Client: The target is small ribosomal subunit protein uS9 from Bacillota: MAQVQYSGTGRRKNAVARVRLVPGTGKITVNNKDVEEYIPHADLRLVINQPFGVTETAGSYDVMVNVNGGGYAGQAGAIRHGISRALLEVDPDFRAPLKRAGLLTRDSRMVERKKPGLKKARKASQFSKR

The starting antibody Fv, numbered sequentially along each chain, is: VH: QVQLVQSGAEVKKPGASVKVSCKGSGYTYTDDSMHWVRQAPGQRLEWIGEIILGKGTTRYNQKFKGRVTLTVDISASTAYMELSSLRSEDTAVYYCARETQQGVQKFIWGQGTLVTVSS VL: DVVMTQSPLSLPVTPGEPASISCRSSQSLDRYELLTLLNWYLQKPGQSPQLLIYGASKQDSGVPDRFSGSGSGTDFTLKISRVEAEDVGVYYCMQSLQRPVTFGQGTKVEIK

Folding the sequences together gives this model.
Amino acid sequence: MAQVQYSGTGRRKNAVARVRLVPGTGKITVNNKDVEEYIPHADLRLVINQPFGVTETAGSYDVMVNVNGGGYAGQAGAIRHGISRALLEVDPDFRAPLKRAGLLTRDSRMVERKKPGLKKARKASQFSKR
Amino acid sequence: QVQLVQSGAEVKKPGASVKVSCKGSGYTYTDDSMHWVRQAPGQRLEWIGEIILGKGTTRYNQKFKGRVTLTVDISASTAYMELSSLRSEDTAVYYCARETQQGVQKFIWGQGTLVTVSS
Amino acid sequence: DVVMTQSPLSLPVTPGEPASISCRSSQSLDRYELLTLLNWYLQKPGQSPQLLIYGASKQDSGVPDRFSGSGSGTDFTLKISRVEAEDVGVYYCMQSLQRPVTFGQGTKVEIK
Repeated sequence: MAQVQYSGTGRRKNAVARVRLVPGTGKITVNNKDVEEYIPHADLRLVINQPFGVTETAGSYDVMVNVNGGGYAGQAGAIRHGISRALLEVDPDFRAPLKRAGLLTRDSRMVERKKPGLKKARKASQFSKR
Repeated sequence: QVQLVQSGAEVKKPGASVKVSCKGSGYTYTDDSMHWVRQAPGQRLEWIGEIILGKGTTRYNQKFKGRVTLTVDISASTAYMELSSLRSEDTAVYYCARETQQGVQKFIWGQGTLVTVSS
Repeated sequence: DVVMTQSPLSLPVTPGEPASISCRSSQSLDRYELLTLLNWYLQKPGQSPQLLIYGASKQDSGVPDRFSGSGSGTDFTLKISRVEAEDVGVYYCMQSLQRPVTFGQGTKVEIK
């Protein structure tokens, strides 16, 4: 039996997450543990699920993650980024909503640091330009 | 389309209790919270508390602790807020609001229930 | 409790003109550098509140592009690029970082 699998790598600070999606019921496994066991912080699990909320695909995929580096917050951000990239393989039309929500950019502090104050003003301007 | 339908307006005397219902869907096996918020005439919105719909775990605003009880009937997909020892300053529109856990941090609000407390 | 302070509390506008509403929190609303738990709601006359902006800057689905949000930490702004007659009502900022959930006083936007 063929199993369709979508993948993406996500990064945030020192954390790297290798994400795989398969059609399923929304179960998330991180480093071979249920996500509620691995990341007990509900707010961080909200972070992880944002790509599914933005694409209206909650409950459609099971998620398997191998993550290392950083702490829970960095890992949650890396997982979110990896899920967002994997969703682009599911449907290229997801790019627009994921980009509008800022979920496709990894937080590259070196690049963003070159434009500290102006970036905040540009962020607000870019949001308004939609 | 998720909708929350609240019970009708109530008129109560001081010292009585009121129980407002909020009927929705999908309460089983969910970490979504149902929040209760009130708005007295001309006042800001004021949070009363929340209940996790699938577990029944509650958290209350300390201002109302001891007078408010939040419950959920999972089989009826209905949440309840009971406020006891009513005072005239409890006159307000009471809203239920479901906080979804689907990655967008928003409340989905019921239509509101006017509770009038007068002698 | 996190105190939410809005300015102005009353905002009469001429249709077609821009409007700007400020919200300040007594504590940072950023969590983990990944979330900003600040939402903007509009309560039109006779209606329950409706979400406009979540996460300080993210527009809810179906909300017109003239609404935008900005800010982080303790200082937030809602802008309406061109006010329309249907935009009248009371605008609230809300924080959900800490319990109790708290709201700003509201900003009443009305056509003058």

Consultant: Every structure and binding effect discussed here is predicted by computation, not measured.

Client: What does VL E33Y+S57I do in the first round?

Consultant: It scores far below the starting design, which remains the template. VL E33 forms salt bridges with target R12 and K13, while VL S57 has no stable contact. The variant has no reliable pose. Losing the acid beside a basic patch is the likely cause, though the edits are not separated.

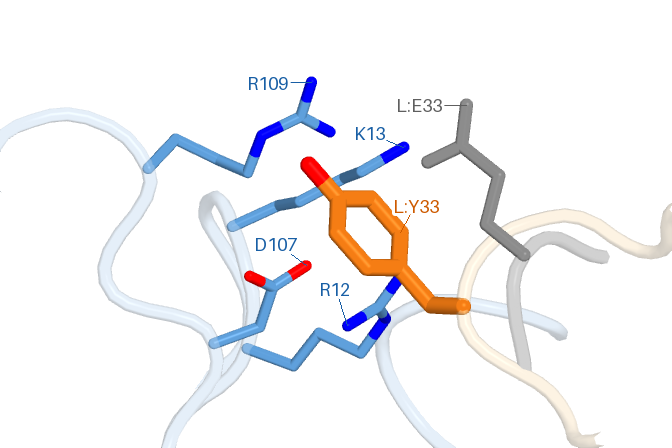
VL E33Y is overlaid on the template's pose near target R12 and K13, with the old side chain gray, the new orange and target residues blue. Here and below, any dashes link polar atoms that lie close in one sampled model; the description keeps to bonds found in a majority of the models.

Client: And VL R31A+L34H?

Consultant: The predicted effect is negative. VL R31 pairs with target D43, and VL L34 rests against target R12, V47, A73 and G77. Alanine cannot keep the salt bridge, and polar histidine may suit leucine's site poorly, but the variant's placement is too uncertain to show new contacts.

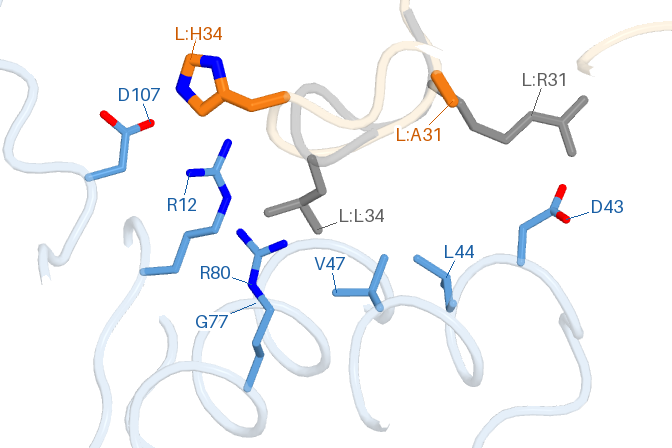
VL R31A+L34H is overlaid on the template's pose near target R12, D43 and V47.

Client: What about VL K58N?

Consultant: It is computed to be favorable and becomes the template. Both side chains touch target A101, so that contact does not explain the gain. The pose shifts: VL L34 reaches target R80 and VL Y54 meets target V54, although VH Q102 leaves target A58 and VL D60 nears the similarly charged target E56.

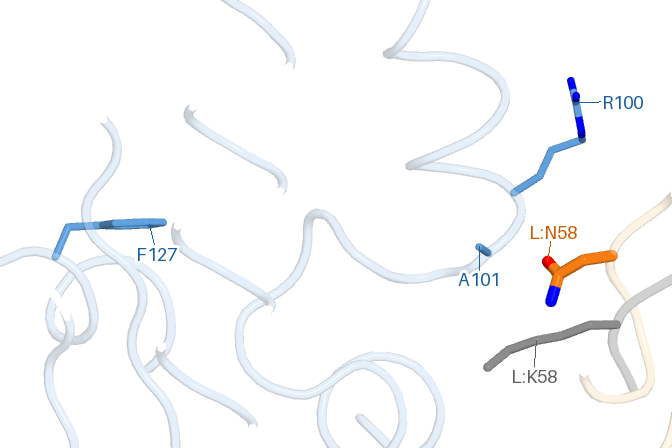
VL K58N is shown beside target R100 and A101.

Client: How does VH G103D + VL N58H fare?

Consultant: It scores far below the template, with no dependable pose. VH G103 grazes target L46, N49 and Q50, where a charged side chain may not fit. Histidine could also disturb the contact between VL N58 and target A101.

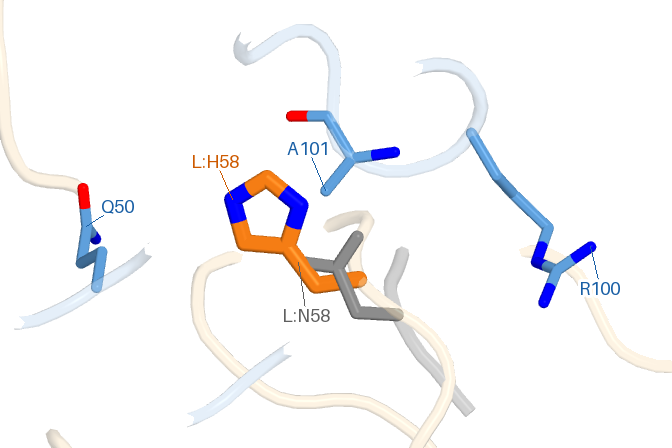
VL N58H is shown with target R100 and A101.

Client: And VH Q105F?

Consultant: The predicted effect is strongly negative. VH Q105 lies against target L46, but the phenylalanine variant cannot be placed reliably. Despite the hydrophobic neighbor, a rigid ring may fit worse than a flexible amide.

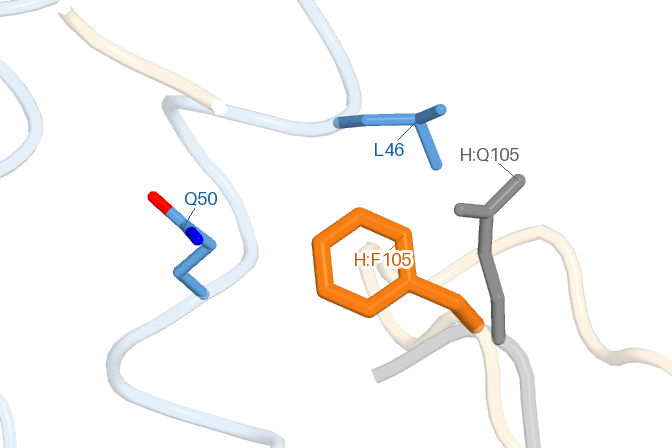
VH Q105F is shown near target L46 and Q50.

Client: What happens with VL E33W+L34W?

Consultant: That is computed to be highly unfavorable. VL E33 now bridges to target R12, K13 and R109, while VL L34 nestles among target R12, V47, G77 and R80, with a backbone hydrogen bond to the last. No convincing pose emerges, plausibly because the tryptophans remove the charge and crowd the site.

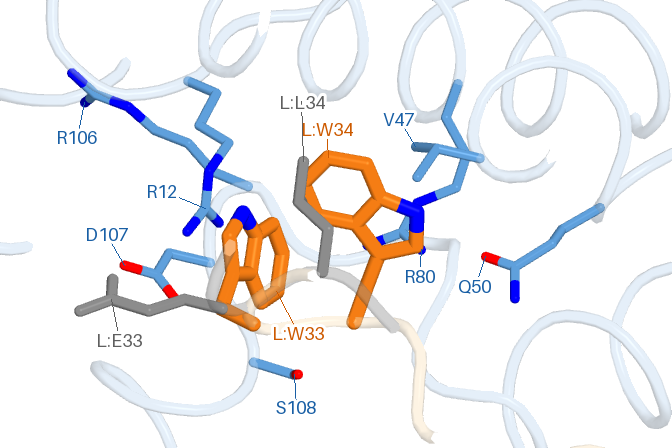
VL E33W+L34W is overlaid on the template's pose near target R12, V47 and R80.

Client: How about VH G103A + VL L35Y?

Consultant: The pair scores far below the template. VL L35 sits against target D43, L46 and V47, and VH G103 skims the same helix. Both edits add bulk there, which may explain the lack of a trustworthy pose.

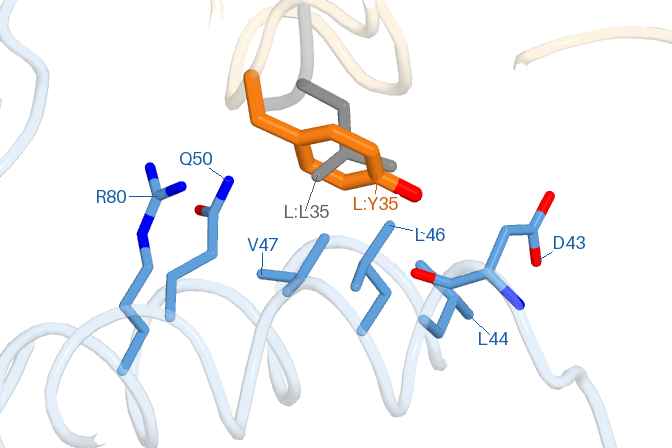
VL L35Y is overlaid on the template's pose beside target D43, L46 and V47.

Client: And VL L34Y+S61K?

Consultant: Its predicted effect is large and negative, leaving the pose unresolved. VL S61 only brushes target E56, which lysine could in principle attract. I suspect tyrosine is too large for the VL L34 site by target V47 and R80, but neither edit is isolated.

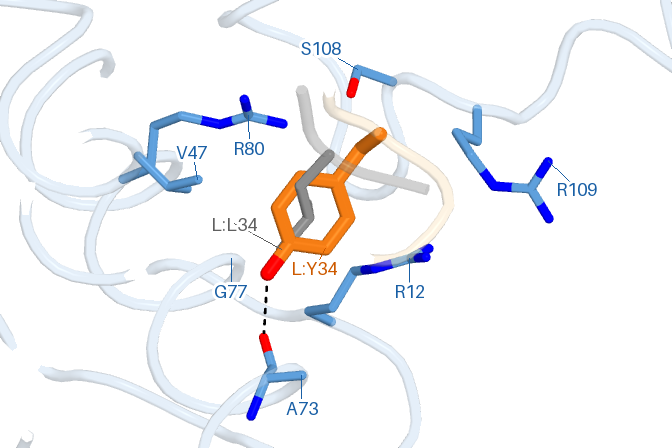
VL L34Y is shown among target R12, V47, G77 and R80.

Client: What does VH Q102R + VL R31K do?

Consultant: It scores above the template, and both edits carry forward. VH 102 trades a glancing contact with target N49 for a salt bridge with target E36. VL K31 keeps the bridge to target D43 and also packs against it. As the pose shifts, VL D60 is no longer close to target E56. Better charge matching probably helps, though the credit cannot be divided.

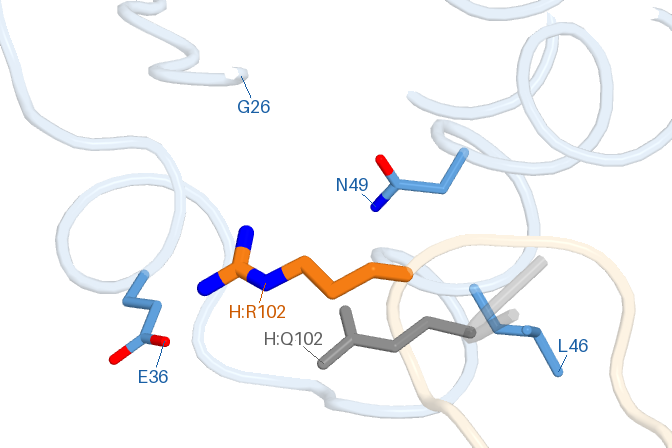
VH Q102R is shown near target E36 and N49.

Client: And VL K31R+R99S?

Consultant: This round is computed to be unfavorable. In a shifted pose, the restored arginine bridges to target D43 but loses lysine's packing. That suggests lysine fits better, although VL R99S, with no stable contact before or after, could act indirectly.

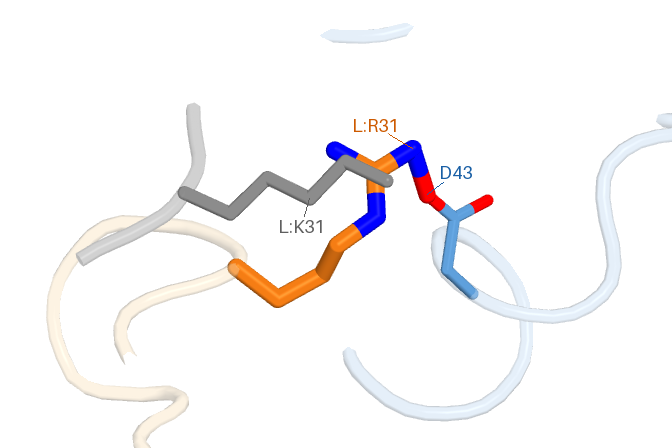
VL K31R is shown beside target D43.

Client: What about VH Q105D?

Consultant: It scores far below the template and yields no reliable pose. VH Q105 only lightly touches target L46 here, so contacts explain little. Since phenylalanine also fares badly, the position may prefer a neutral, flexible, polar side chain.

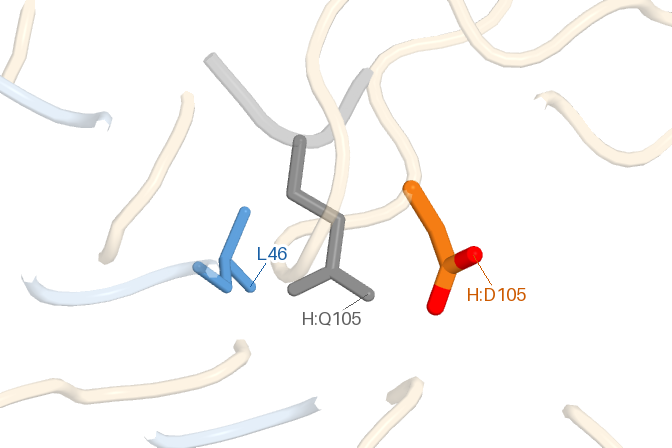
VH Q105D is overlaid on the template's pose beside target L46.

Client: How does VH V104G fare?

Consultant: The predicted effect is negative. Valine covers target G53, whereas glycine merely grazes target L46 in an altered pose. A target glycine leaves an exposed patch of helix that valine probably fills.

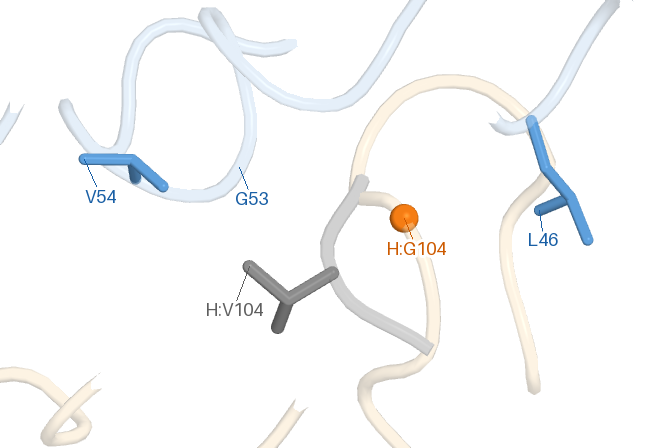
VH V104G is shown with target L46, G53 and V54.

Client: And VH Q101T + VL L35Y?

Consultant: It is computed to be strongly unfavorable. Tyrosine hydrogen-bonds to target D43 and still meets target V47, but loses leucine's packing against target D43 and L46. The pose moves, and VL K31 loses its packing too. VH 101 keeps a faint contact with target L46 and leaves target N49. The new hydrogen bond apparently cannot repay the lost fit.

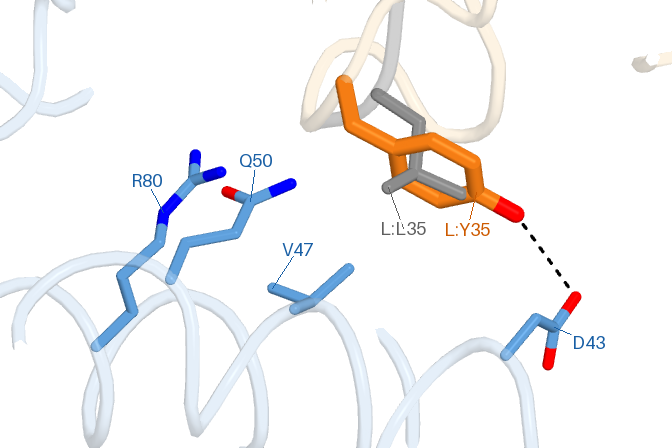
VL L35Y is shown near target D43 and V47, with the template overlaid on the new pose.

Client: What happens with VH T30A+Q101L?

Consultant: The predicted effect is positive, making this the template. Where glutamine only brushes target L46 and N49, VH L101 packs against target A42 and makes a backbone hydrogen bond to target N49. VH 30 has no stable contact either way, so leucine offers the visible explanation without being isolated.

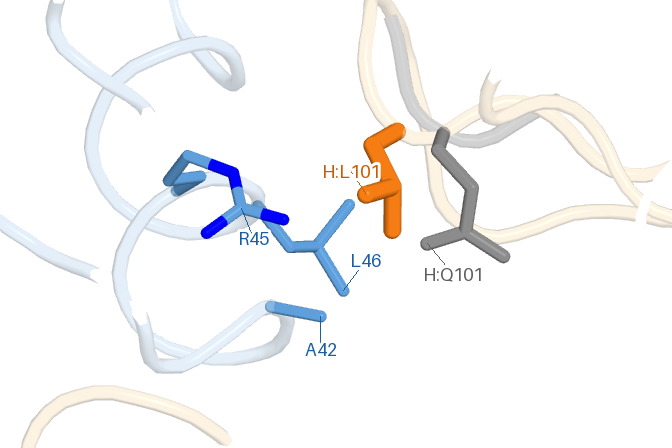
VH Q101L is shown beside target A42, R45 and L46.

Client: How about VH R102Q + VL Y32F?

Consultant: It scores far below the template. Without the hydroxyl, VL 32 loses its hydrogen bond to target D43; the ring stays against target D43 and L44 but exchanges target A73 for H41. VH L101 also loses its backbone hydrogen bond. VH R102 already lacks its salt bridge in this template and, like glutamine, only skims target N49 and A58. The lost hydrogen bonds therefore seem the likelier cause.

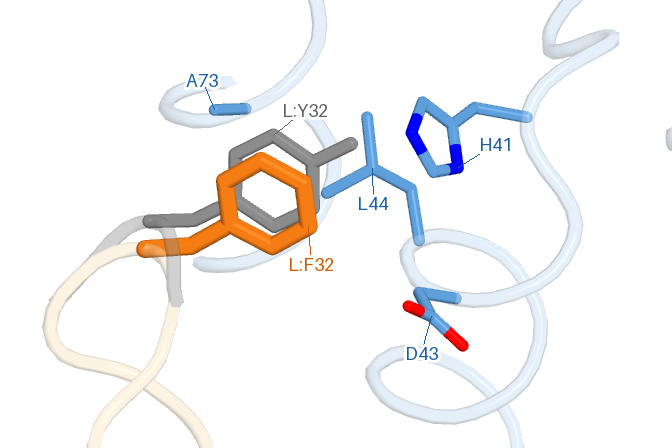
VL Y32F is shown among target H41, D43, L44 and A73.

Client: And VH L101T + VL L35F?

Consultant: That is computed to be very unfavorable. Threonine gives up the packing with target A42 and the backbone bond to target N49. Phenylalanine retains leucine's contacts with target D43 and V47, and VL E33 gains a backbone hydrogen bond to target R12. The visible losses are at VH 101, though the ring's bulk may contribute.

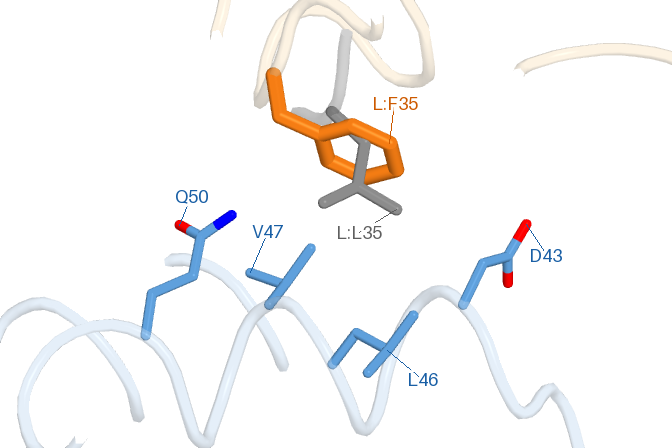
VL L35F is shown near target D43 and V47.

Client: Which design comes out best overall?

Consultant: The one carrying VH T30A+Q101L+Q102R and VL R31K+K58N. It scores far above the start, with moderate confidence in its predicted interface: VH: QVQLVQSGAEVKKPGASVKVSCKGSGYTYADDSMHWVRQAPGQRLEWIGEIILGKGTTRYNQKFKGRVTLTVDISASTAYMELSSLRSEDTAVYYCARETLRGVQKFIWGQGTLVTVSS VL: DVVMTQSPLSLPVTPGEPASISCRSSQSLDKYELLTLLNWYLQKPGQSPQLLIYGASNQDSGVPDRFSGSGSGTDFTLKISRVEAEDVGVYYCMQSLQRPVTFGQGTKVEIK

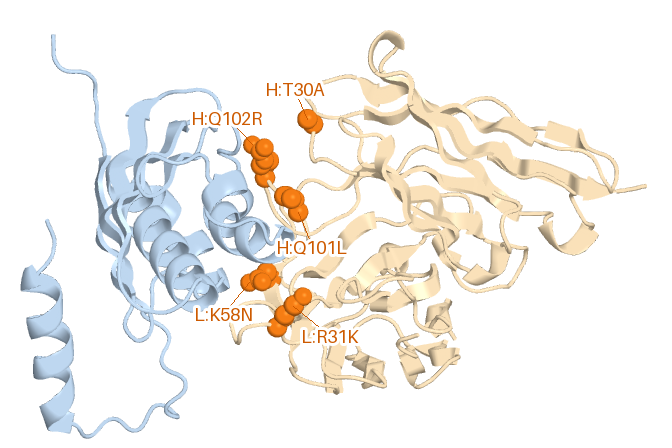
The final complex shows the target in pale blue, the binder in pale orange and side chains changed from the start as orange spheres.

Client: So what does this target want from a binder?

Consultant: The predictions favor matched charges around compact hydrophobic packing. Target D43 is served by lysine at VL 31 and tyrosine at VL 32, and the basic target R12, K13 and R109 by glutamate at VL 33. Leucines at VL 34 and 35 cover target V47, leucine at VH 101 meets target A42, and valine at VH 104 covers target G53. Single edits support that valine, asparagine at VL 58 and glutamine at VH 105; the other preferences are inferred from pairs.

The predictions disfavor aromatic rings at VL 33 to 35, replacing VH G103, and phenylalanine or aspartate at VH 105. They also argue against losing the VL Y32 hydroxyl or the aliphatic side chains at VH 101 and 104.